User: My target is a bacterial DUF1904 domain-containing protein, and my binder is an antibody Fv. Where do they meet?

Target: MPHLRFRAVPLDTLQQLSGPLLVDLCELTGGKPEFVTMERVESCWIRNGEPEAGFPFVELHWFARPQEMQDAAARLITRHLKQLLGDQTYVVVQVIPMVKSAYYSNGEHY

Starting design: VH: QVQLVQSGAEVKKPGASVKVSCKASGYTYTMSNLNWMRQAPGQGLEWMGWITFFYGRKKYADKFQGRVTFTLDTSISTAYMELSRLRSDDTAVYYCAREHIVYFALAYWGQGTLVTVSS VL: DVVMTQSPLSLPVTLGQPASISCRSSQSLLSSNSFNAFHWYLQKPGQSPQLLIYKVSKRDSGVPDRFSGSGSGTDFTLKISRVEAEDVGVYYCMQAAQSPPTFGQGTKLEIK

Predicted complex (target, then binder):
């Protein structure tokens, strides 16, 4: 049930990467594409009291995986963004492990 | 199982071009750059560049810039490396290779294609 | 470009004895946050290179535990605890932490 939240990433960038990133995440995890969701989160970044552009900040919410798989997922997300935004782009990926008994769909948890 | 199958050996004269193919199967990782290397007889491995399957980006090693072209035919999962204005010191075995999605290392190699450049 | 320098270039070894191969980079590989993008390959006679050790110290699937890798920064080592006949070939280190990726010159391991 991987869910990705993208901050400070242009919509057209997400539209371009969503397909191939989905393929790569499914190859990595063995999961099915219908269980992966992505959203763009509108955000206003502040530095020294002023708005700033920010940098691509991605949250990956998923049921916990081994460290090596987590590293691969973060690298995949980063590579997709750098391919579209430029190699110099600073990208952060924060992995947030979910607990199955706290994840409810249609009122029922895993 | 990932496989990379390259085209057969070629003999070329100086000044000609050669086009080596690399057909991939059993692999769906879209961010895996397809890398090209070569190895002259009795020598080590030399990186020539890479091409991405999905975003169409290419990187050529400086030494080969202007003489090498990478292309893809995604309908048949095949990559091509074309080297032009061949010289005798281009005689080498040419390899394609792709990285493992977890290891970030070139885990999958083609069998190699011998290109001999002689008059 | 990052230059990878291997030592020795030729390594005759008696069967059952240990072997050690060094690889030194001209620049530290730590500066790029590269997930330890330093690898070892073995090219057996007449074959393509095959991945042996990835991320400095991790064995590829099917690689015997007599192979081990270590190092960081500029200095890396591949060790074989007991050389077997099937270990003959040329060993290459490779860095992919900085563009372009570069290989060492190779170390030819042979049984004496």
């Amino acid at each position: 049930m991987p869910h990705l939240r993208f901050r400070a990433v242009p919509l057209d960038t997400l539209q371009q990467l969503s397909g191939p990133l989905l393929v790569d995440l499914c190859e990595l995890t063995g999961g099915k594409p219908e269980f992966v969701t992505m959203e763009r989160v509108e955000s206003c970044w502040i530095r020294n009291g002023e708005p700033e552009a920010g940098f691509p900040f991605v949250e990956l919410h998923w049921f916990a995986r081994p460290q090596e798989m987590q590293d691969a997922a973060a690298r995949l997300i980063t590579r997709h963004l750098k391919q579209l935004l430029g190699d110099q782009t600073y990208v952060v990926v924060q992995v947030i492990p979910m607990v199955k008994s706290a994840y409810y769909s249609n009122g029922e948890h895993y | 199982q990932v496989q990379l199958v390259q085209s057969g050996a070629e003999v070329k004269k100086p000044g000609a071009s050669v086009k080596v193919s690399c057909k991939a199967s059993g692999y769906t990782y879209t961010m895996s750059n397809l890398n090209w290397m070569r190895q002259a007889p009795g020598q080590g491995l030399e990186w020539m560049g890479w091409i991405t399957f999905f975003y169409g980006r290419k990187k050529y090693a400086d030494k080969f810039q202007g003489r090498v072209t990478f292309t893809l035919d995604t309908s048949i999962s095949t990559a091509y490396m074309e080297l032009s204005r061949l010289r005798s010191d281009d005689t080498a075995v040419y390899y394609c290779a792709r990285e493992h999605i977890v290891y970030f290392a070139l885990a999958y190699w083609g069998q190699g294609t011998l290109v001999t450049v002689s008059s | 470009d990052v230059v990878m320098t291997q030592s020795p270039l030729s390594l005759p070894v008696t069967l059952g004895q240990p072997a050690s191969i060094s690889c030194r980079s001209s620049q530290s590989l730590l500066s790029s946050n590269s997930f330890n993008a330093f690898h070892w390959y073995l090219q057996k006679p007449g074959q393509s290179p095959q991945l042996l050790i990835y991320k400095v110290s991790k064995r590829d699937s099917g690689v015997p535990d007599r192979f081990s890798g270590s190092g960081s920064g500029t200095d890396f080592t591949l060790k074989i605890s007991r050389v077997e006949a099937e270990d003959v070939g040329v060993y290459y280190c490779m860095q992919a932490a900085q563009s372009p990726p570069t290989f060492g010159q190779g170390t030819k391991l042979e049984i004496k």

Reply: The site is helical, with acidic D24, E27 and E68, basic R75 and R79, polar H80 and Q83, and nonpolar P20, L28, L76 and L84. All structures and binding outcomes here are computed, not measured. Antibody residues carry HC (heavy chain) or LC (light chain), numbered sequentially along each; unlabelled residues are the target's.

User: I can only afford mutants that improve binding. Does HC T28->P + HC E99->W qualify?

Reply: It doesn't; predicted binding falls sharply. Originally, HC T28 hydrogen-bonds to E27 and HC E99 forms a salt bridge with R79. The mutant cannot be placed reliably on the target. Neither new side chain offers the same chemistry, so either could be responsible.

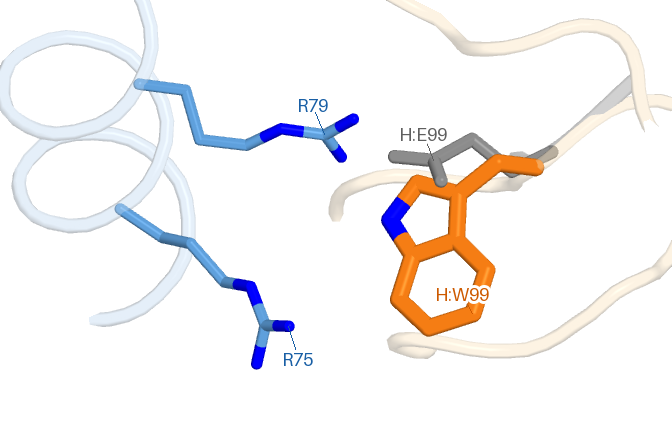
HC E99->W near R75 and R79, with the old side chain gray, the new one orange and target residues blue. Each close-up shows one of several predicted models, with close polar atoms joined by dashes; some don't hold up in repeat predictions, and the text doesn't count them.

User: With HC R57->N, would binding suffer?

Reply: No, it is predicted to improve, making this the best design so far. Asparagine keeps arginine's hydrogen bond and packing with Q83 but gives up a salt bridge to D87, so the contacts don't explain the gain.

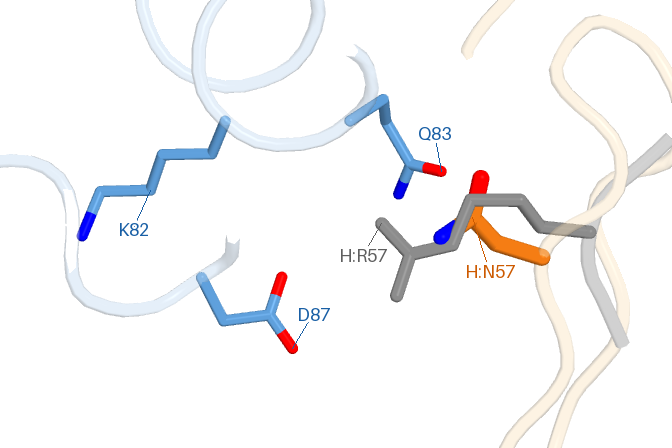
HC R57->N near K82, Q83 and D87.

User: Consider HC M31->S + HC N33->Y. Does it raise, lower or preserve binding?

Reply: It raises predicted binding, and both mutations carry forward. Methionine lies against R79, H80 and Q83; serine stays against H80 and adds hydrogen bonds to D24 and, through its backbone, Q83. Tyrosine reaches R79, where asparagine has no steady contact. The pair may divide the polar and packing roles, but neither earns the credit alone.

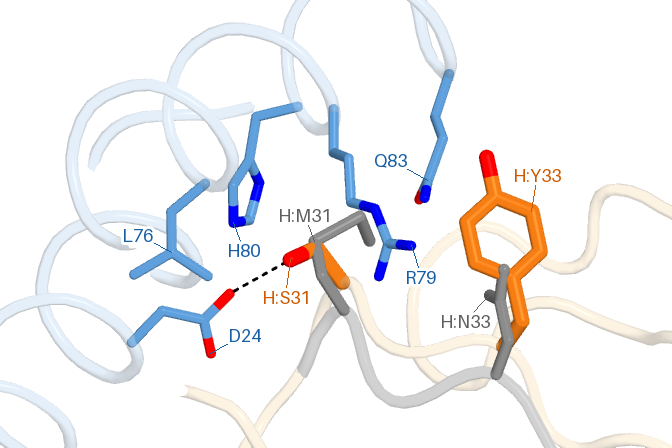
HC M31->S + HC N33->Y near D24, R79, H80 and Q83.

User: Say what HC F104->V does to the interaction.

Reply: Nothing notable; the modelled interaction holds. Valine keeps the contact with R75 but loses A72, while HC Y29 gains packing against E27 and L28 and drops its hydrogen bond to R79. Gains and losses may cancel. Phenylalanine stays.

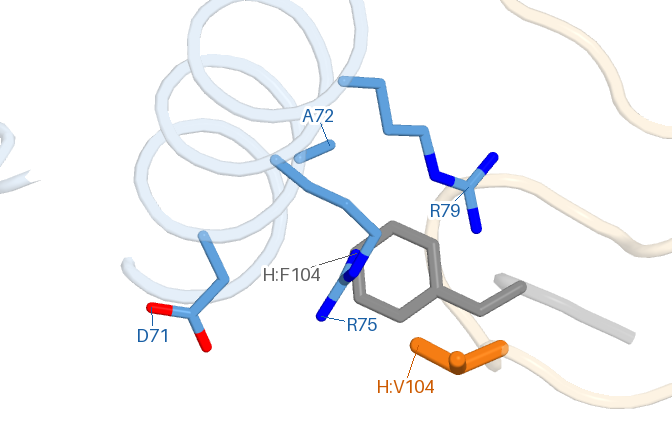
HC F104->V near A72, R75 and R79.

User: Predict the effect of HC V102->L on complex formation.

Reply: It is predicted to be favored, and leucine is kept. Valine touches only E68, whereas leucine also reaches L28 and M69, plausibly burying more nonpolar surface. Nearby, HC F104 gains contact with L76 and R79, and HC I101 with D24.

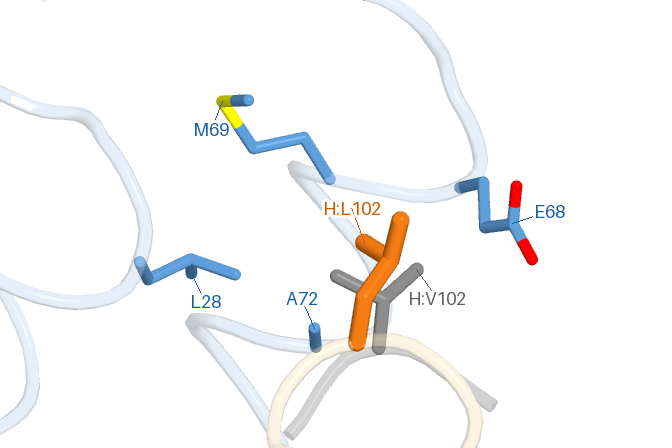
HC V102->L near L28, E68 and M69.

User: Does HC Y55->F + HC F104->W merit a place in my budget?

Reply: It doesn't; predicted binding drops far below the best design so far. Lacking the hydroxyl, HC F55 loses the hydrogen bond to H80. Tryptophan touches only R75, where HC F104 also covers A72, L76 and R79. Either loss could matter.

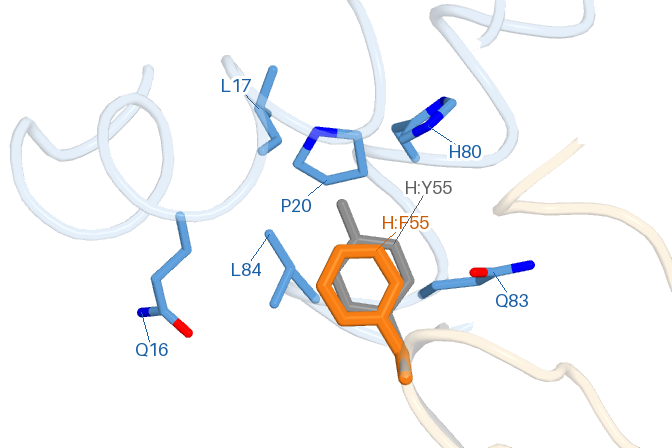
HC Y55->F near P20, H80, Q83 and L84.

User: Would binding suffer with HC Y55->S?

Reply: Yes, it is predicted to suffer. Tyrosine hydrogen-bonds to H80 and rests against H80, Q83 and L84. Serine offers only a hydrogen bond to Q83, suggesting that a hydroxyl needs the ring's reach and bulk here.

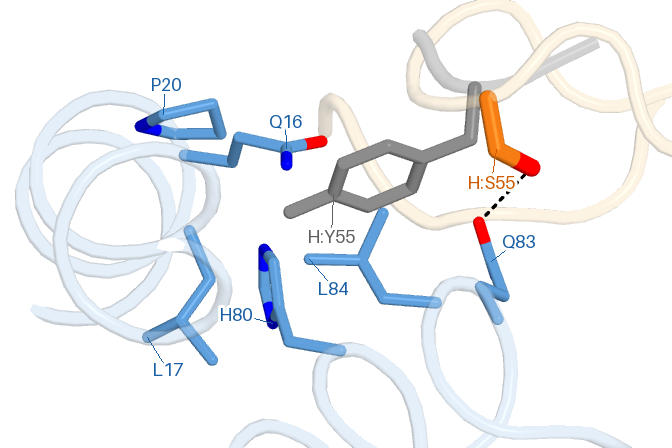
HC Y55->S near H80, Q83 and L84.

User: Does HC N57->H raise, lower or preserve binding?

Reply: It lowers predicted binding. Both residues hydrogen-bond to the backbone of Q83, but histidine loses asparagine's packing there, perhaps because its rigid ring fits less closely.

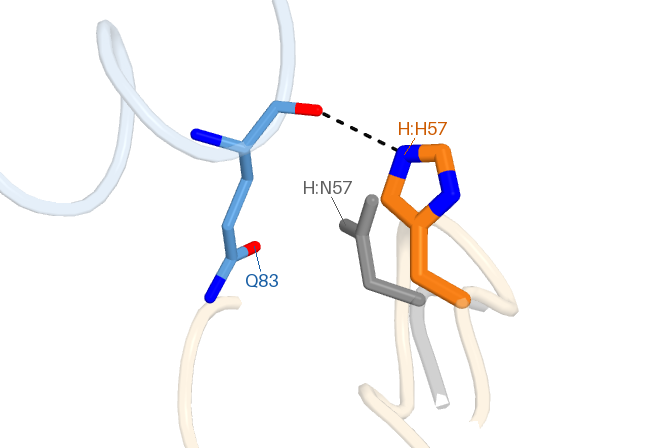
HC N57->H near Q83.

User: What does HC F104->L do to the interaction?

Reply: It loosens the modelled interaction. Leucine retains R75 but loses A72, L76 and R79. Valine's neutral result comes before HC L102 is in place, so the ring may matter more once it has these wider contacts.

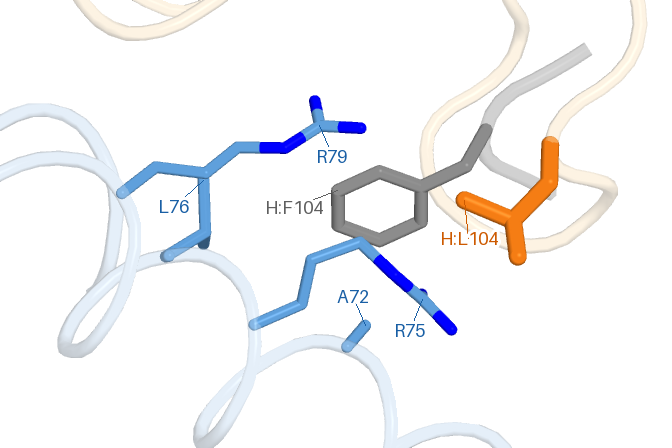
HC F104->L near A72, R75, L76 and R79.

User: How would HC N57->R + HC I101->L affect complex formation?

Reply: It is predicted to be disfavored. Arginine regains the D87 salt bridge but loses the hydrogen bond to Q83's backbone. Leucine keeps E27, L28 and L76 but no longer touches D24. The earlier comparison at HC 57 makes arginine a suspect; leucine's share is unclear.

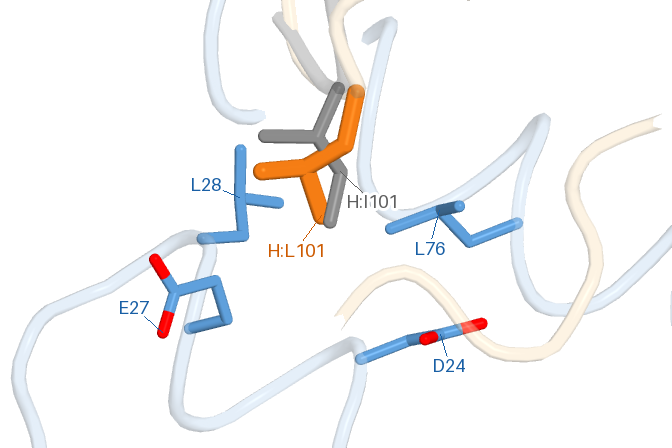
HC I101->L near D24, E27, L28 and L76.

User: Is HC S31->R + HC Y55->W worth paying for?

Reply: No, predicted binding falls steeply, and no dependable bound arrangement emerges. HC S31 hydrogen-bonds to D24, H80 and Q83, and HC Y55 also bonds to H80. Larger side chains may crowd this shared spot, though their effects can't be separated.

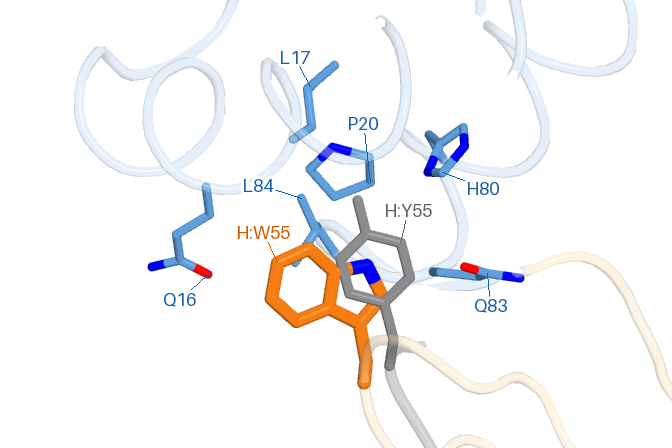
HC Y55->W near H80, Q83 and L84.

User: If HC Y103->H + LC A37->D were made, would binding suffer?

Reply: No, predicted binding improves, and both join the best design so far. HC 103 only grazes E68 as either residue. Alanine makes no steady contact, while LC D37 forms a salt bridge with R75. That charge pairing is a plausible reason, though neither mutation appears alone.

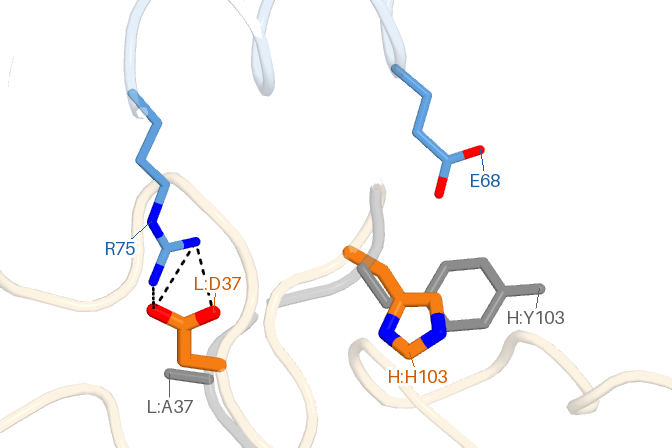
HC Y103->H + LC A37->D near E68 and R75.

User: Consider HC F54->Y. Does binding rise, fall or hold?

Reply: It is predicted to hold. Either ring rests against P20, and the added hydroxyl finds no target partner. Phenylalanine stays.

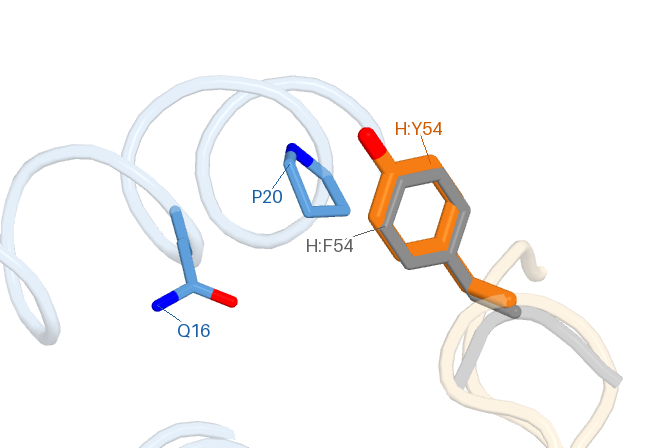
HC F54->Y near Q16 and P20.

User: Say what HC F54->Y + LC F35->P does to the interaction.

Reply: Little changes in the prediction, and neither is kept. HC Y54 still meets P20, although HC T30 stops packing there. Proline gives up LC F35's contact with R75, which therefore looks dispensable.

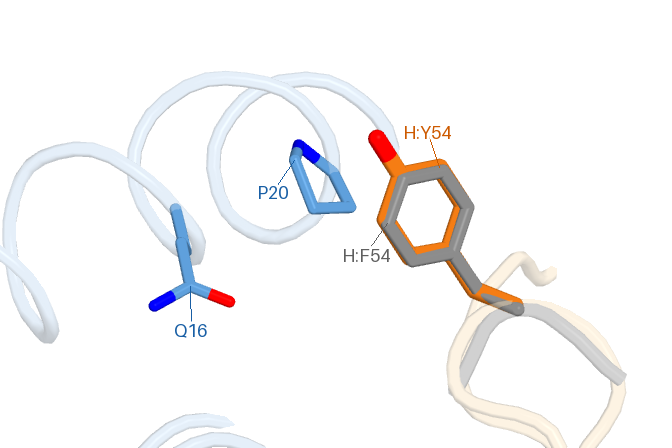
HC F54->Y beside Q16 and P20.

User: Predict how LC F35->D affects complex formation.

Reply: It is predicted to be about the same, so phenylalanine remains. Aspartate loses the packing against R75 and sits near the similarly charged D71. The contacts don't show why that costs so little.

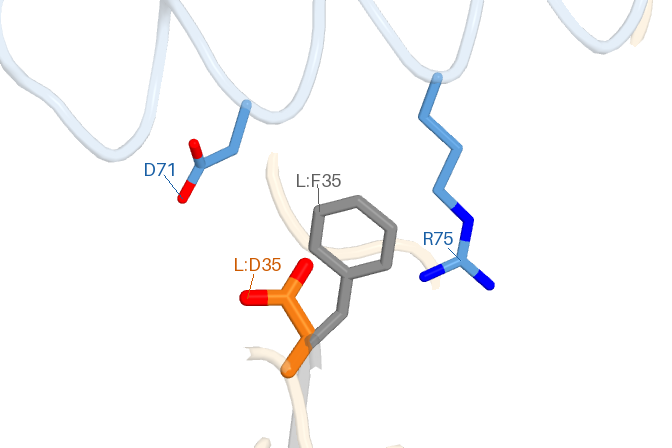
LC F35->D near D71 and R75.

User: Does HC T52->P + HC Y55->L qualify for my budget?

Reply: It doesn't; predicted binding goes down. Threonine sits against Q83, which proline only brushes. Leucine keeps just L84 of tyrosine's partners, and HC N57 also lets go of Q83. Together, the mutations seem to erode the hold on H80 and Q83.

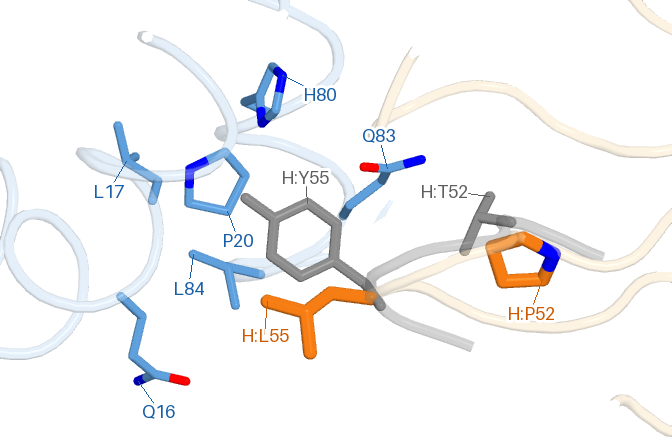
HC T52->P + HC Y55->L near H80, Q83 and L84.

User: Would HC Y55->M hurt binding?

Reply: Yes, binding is expected to suffer. Methionine preserves packing against Q83 and L84 but loses H80, and HC S31 loses its own hydrogen bond to H80. Nonpolar bulk alone appears insufficient, even though HC T30 and HC F54 pick up contacts with that histidine.

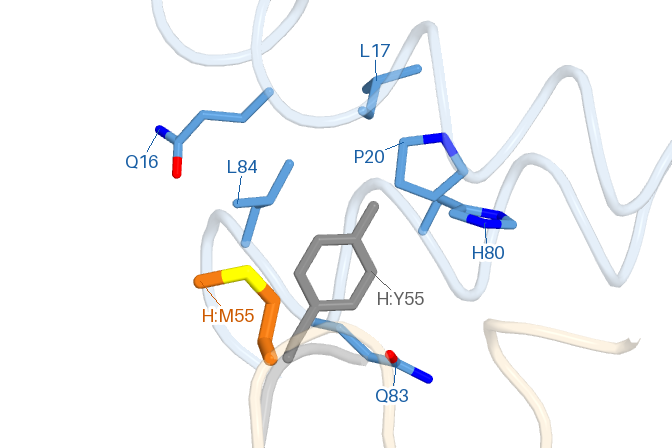
HC Y55->M near H80, Q83 and L84.

User: Which design is best overall, and what does this target want?

Reply: The best combines HC M31->S + HC N33->Y + HC R57->N + HC V102->L + HC Y103->H + LC A37->D. It is predicted to bind far better than the start, with a confidently modelled interface.

Final design: VH: QVQLVQSGAEVKKPGASVKVSCKASGYTYTSSYLNWMRQAPGQGLEWMGWITFFYGNKKYADKFQGRVTFTLDTSISTAYMELSRLRSDDTAVYYCAREHILHFALAYWGQGTLVTVSS VL: DVVMTQSPLSLPVTLGQPASISCRSSQSLLSSNSFNDFHWYLQKPGQSPQLLIYKVSKRDSGVPDRFSGSGSGTDFTLKISRVEAEDVGVYYCMQAAQSPPTFGQGTKLEIK

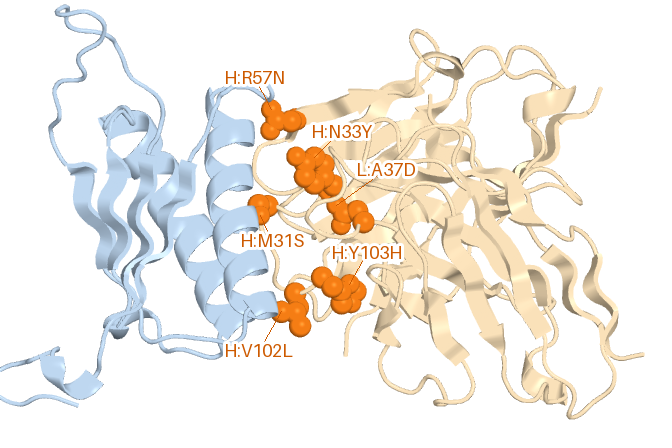
The final complex, with the target pale blue, the binder pale orange and side chains that differ from the start as orange spheres.

The predictions favor an interface carried mostly by the heavy chain. Small hydroxyl-bearing HC T30 and HC S31 hydrogen-bond to D24, HC Y55 supplies both a ring and a hydroxyl at H80, and the compact amide of HC N57 suits Q83. Hydrophobic HC I101, HC L102 and HC F104 cover L28, M69, A72 and L76. Two target arginines each meet an acid and aromatic packing: R79 with HC E99 and HC Y33, and R75 with LC D37 and HC F104.

LC 35 tolerates change, and HC 54 accepts phenylalanine or tyrosine. The predictions argue against replacing HC Y55, placing arginine or histidine at HC 57, or using leucine at HC 104. On evidence from paired mutations only, they also discourage arginine at HC 31, tryptophan at HC 104, and removing the polar side chains at HC 28 and HC 99.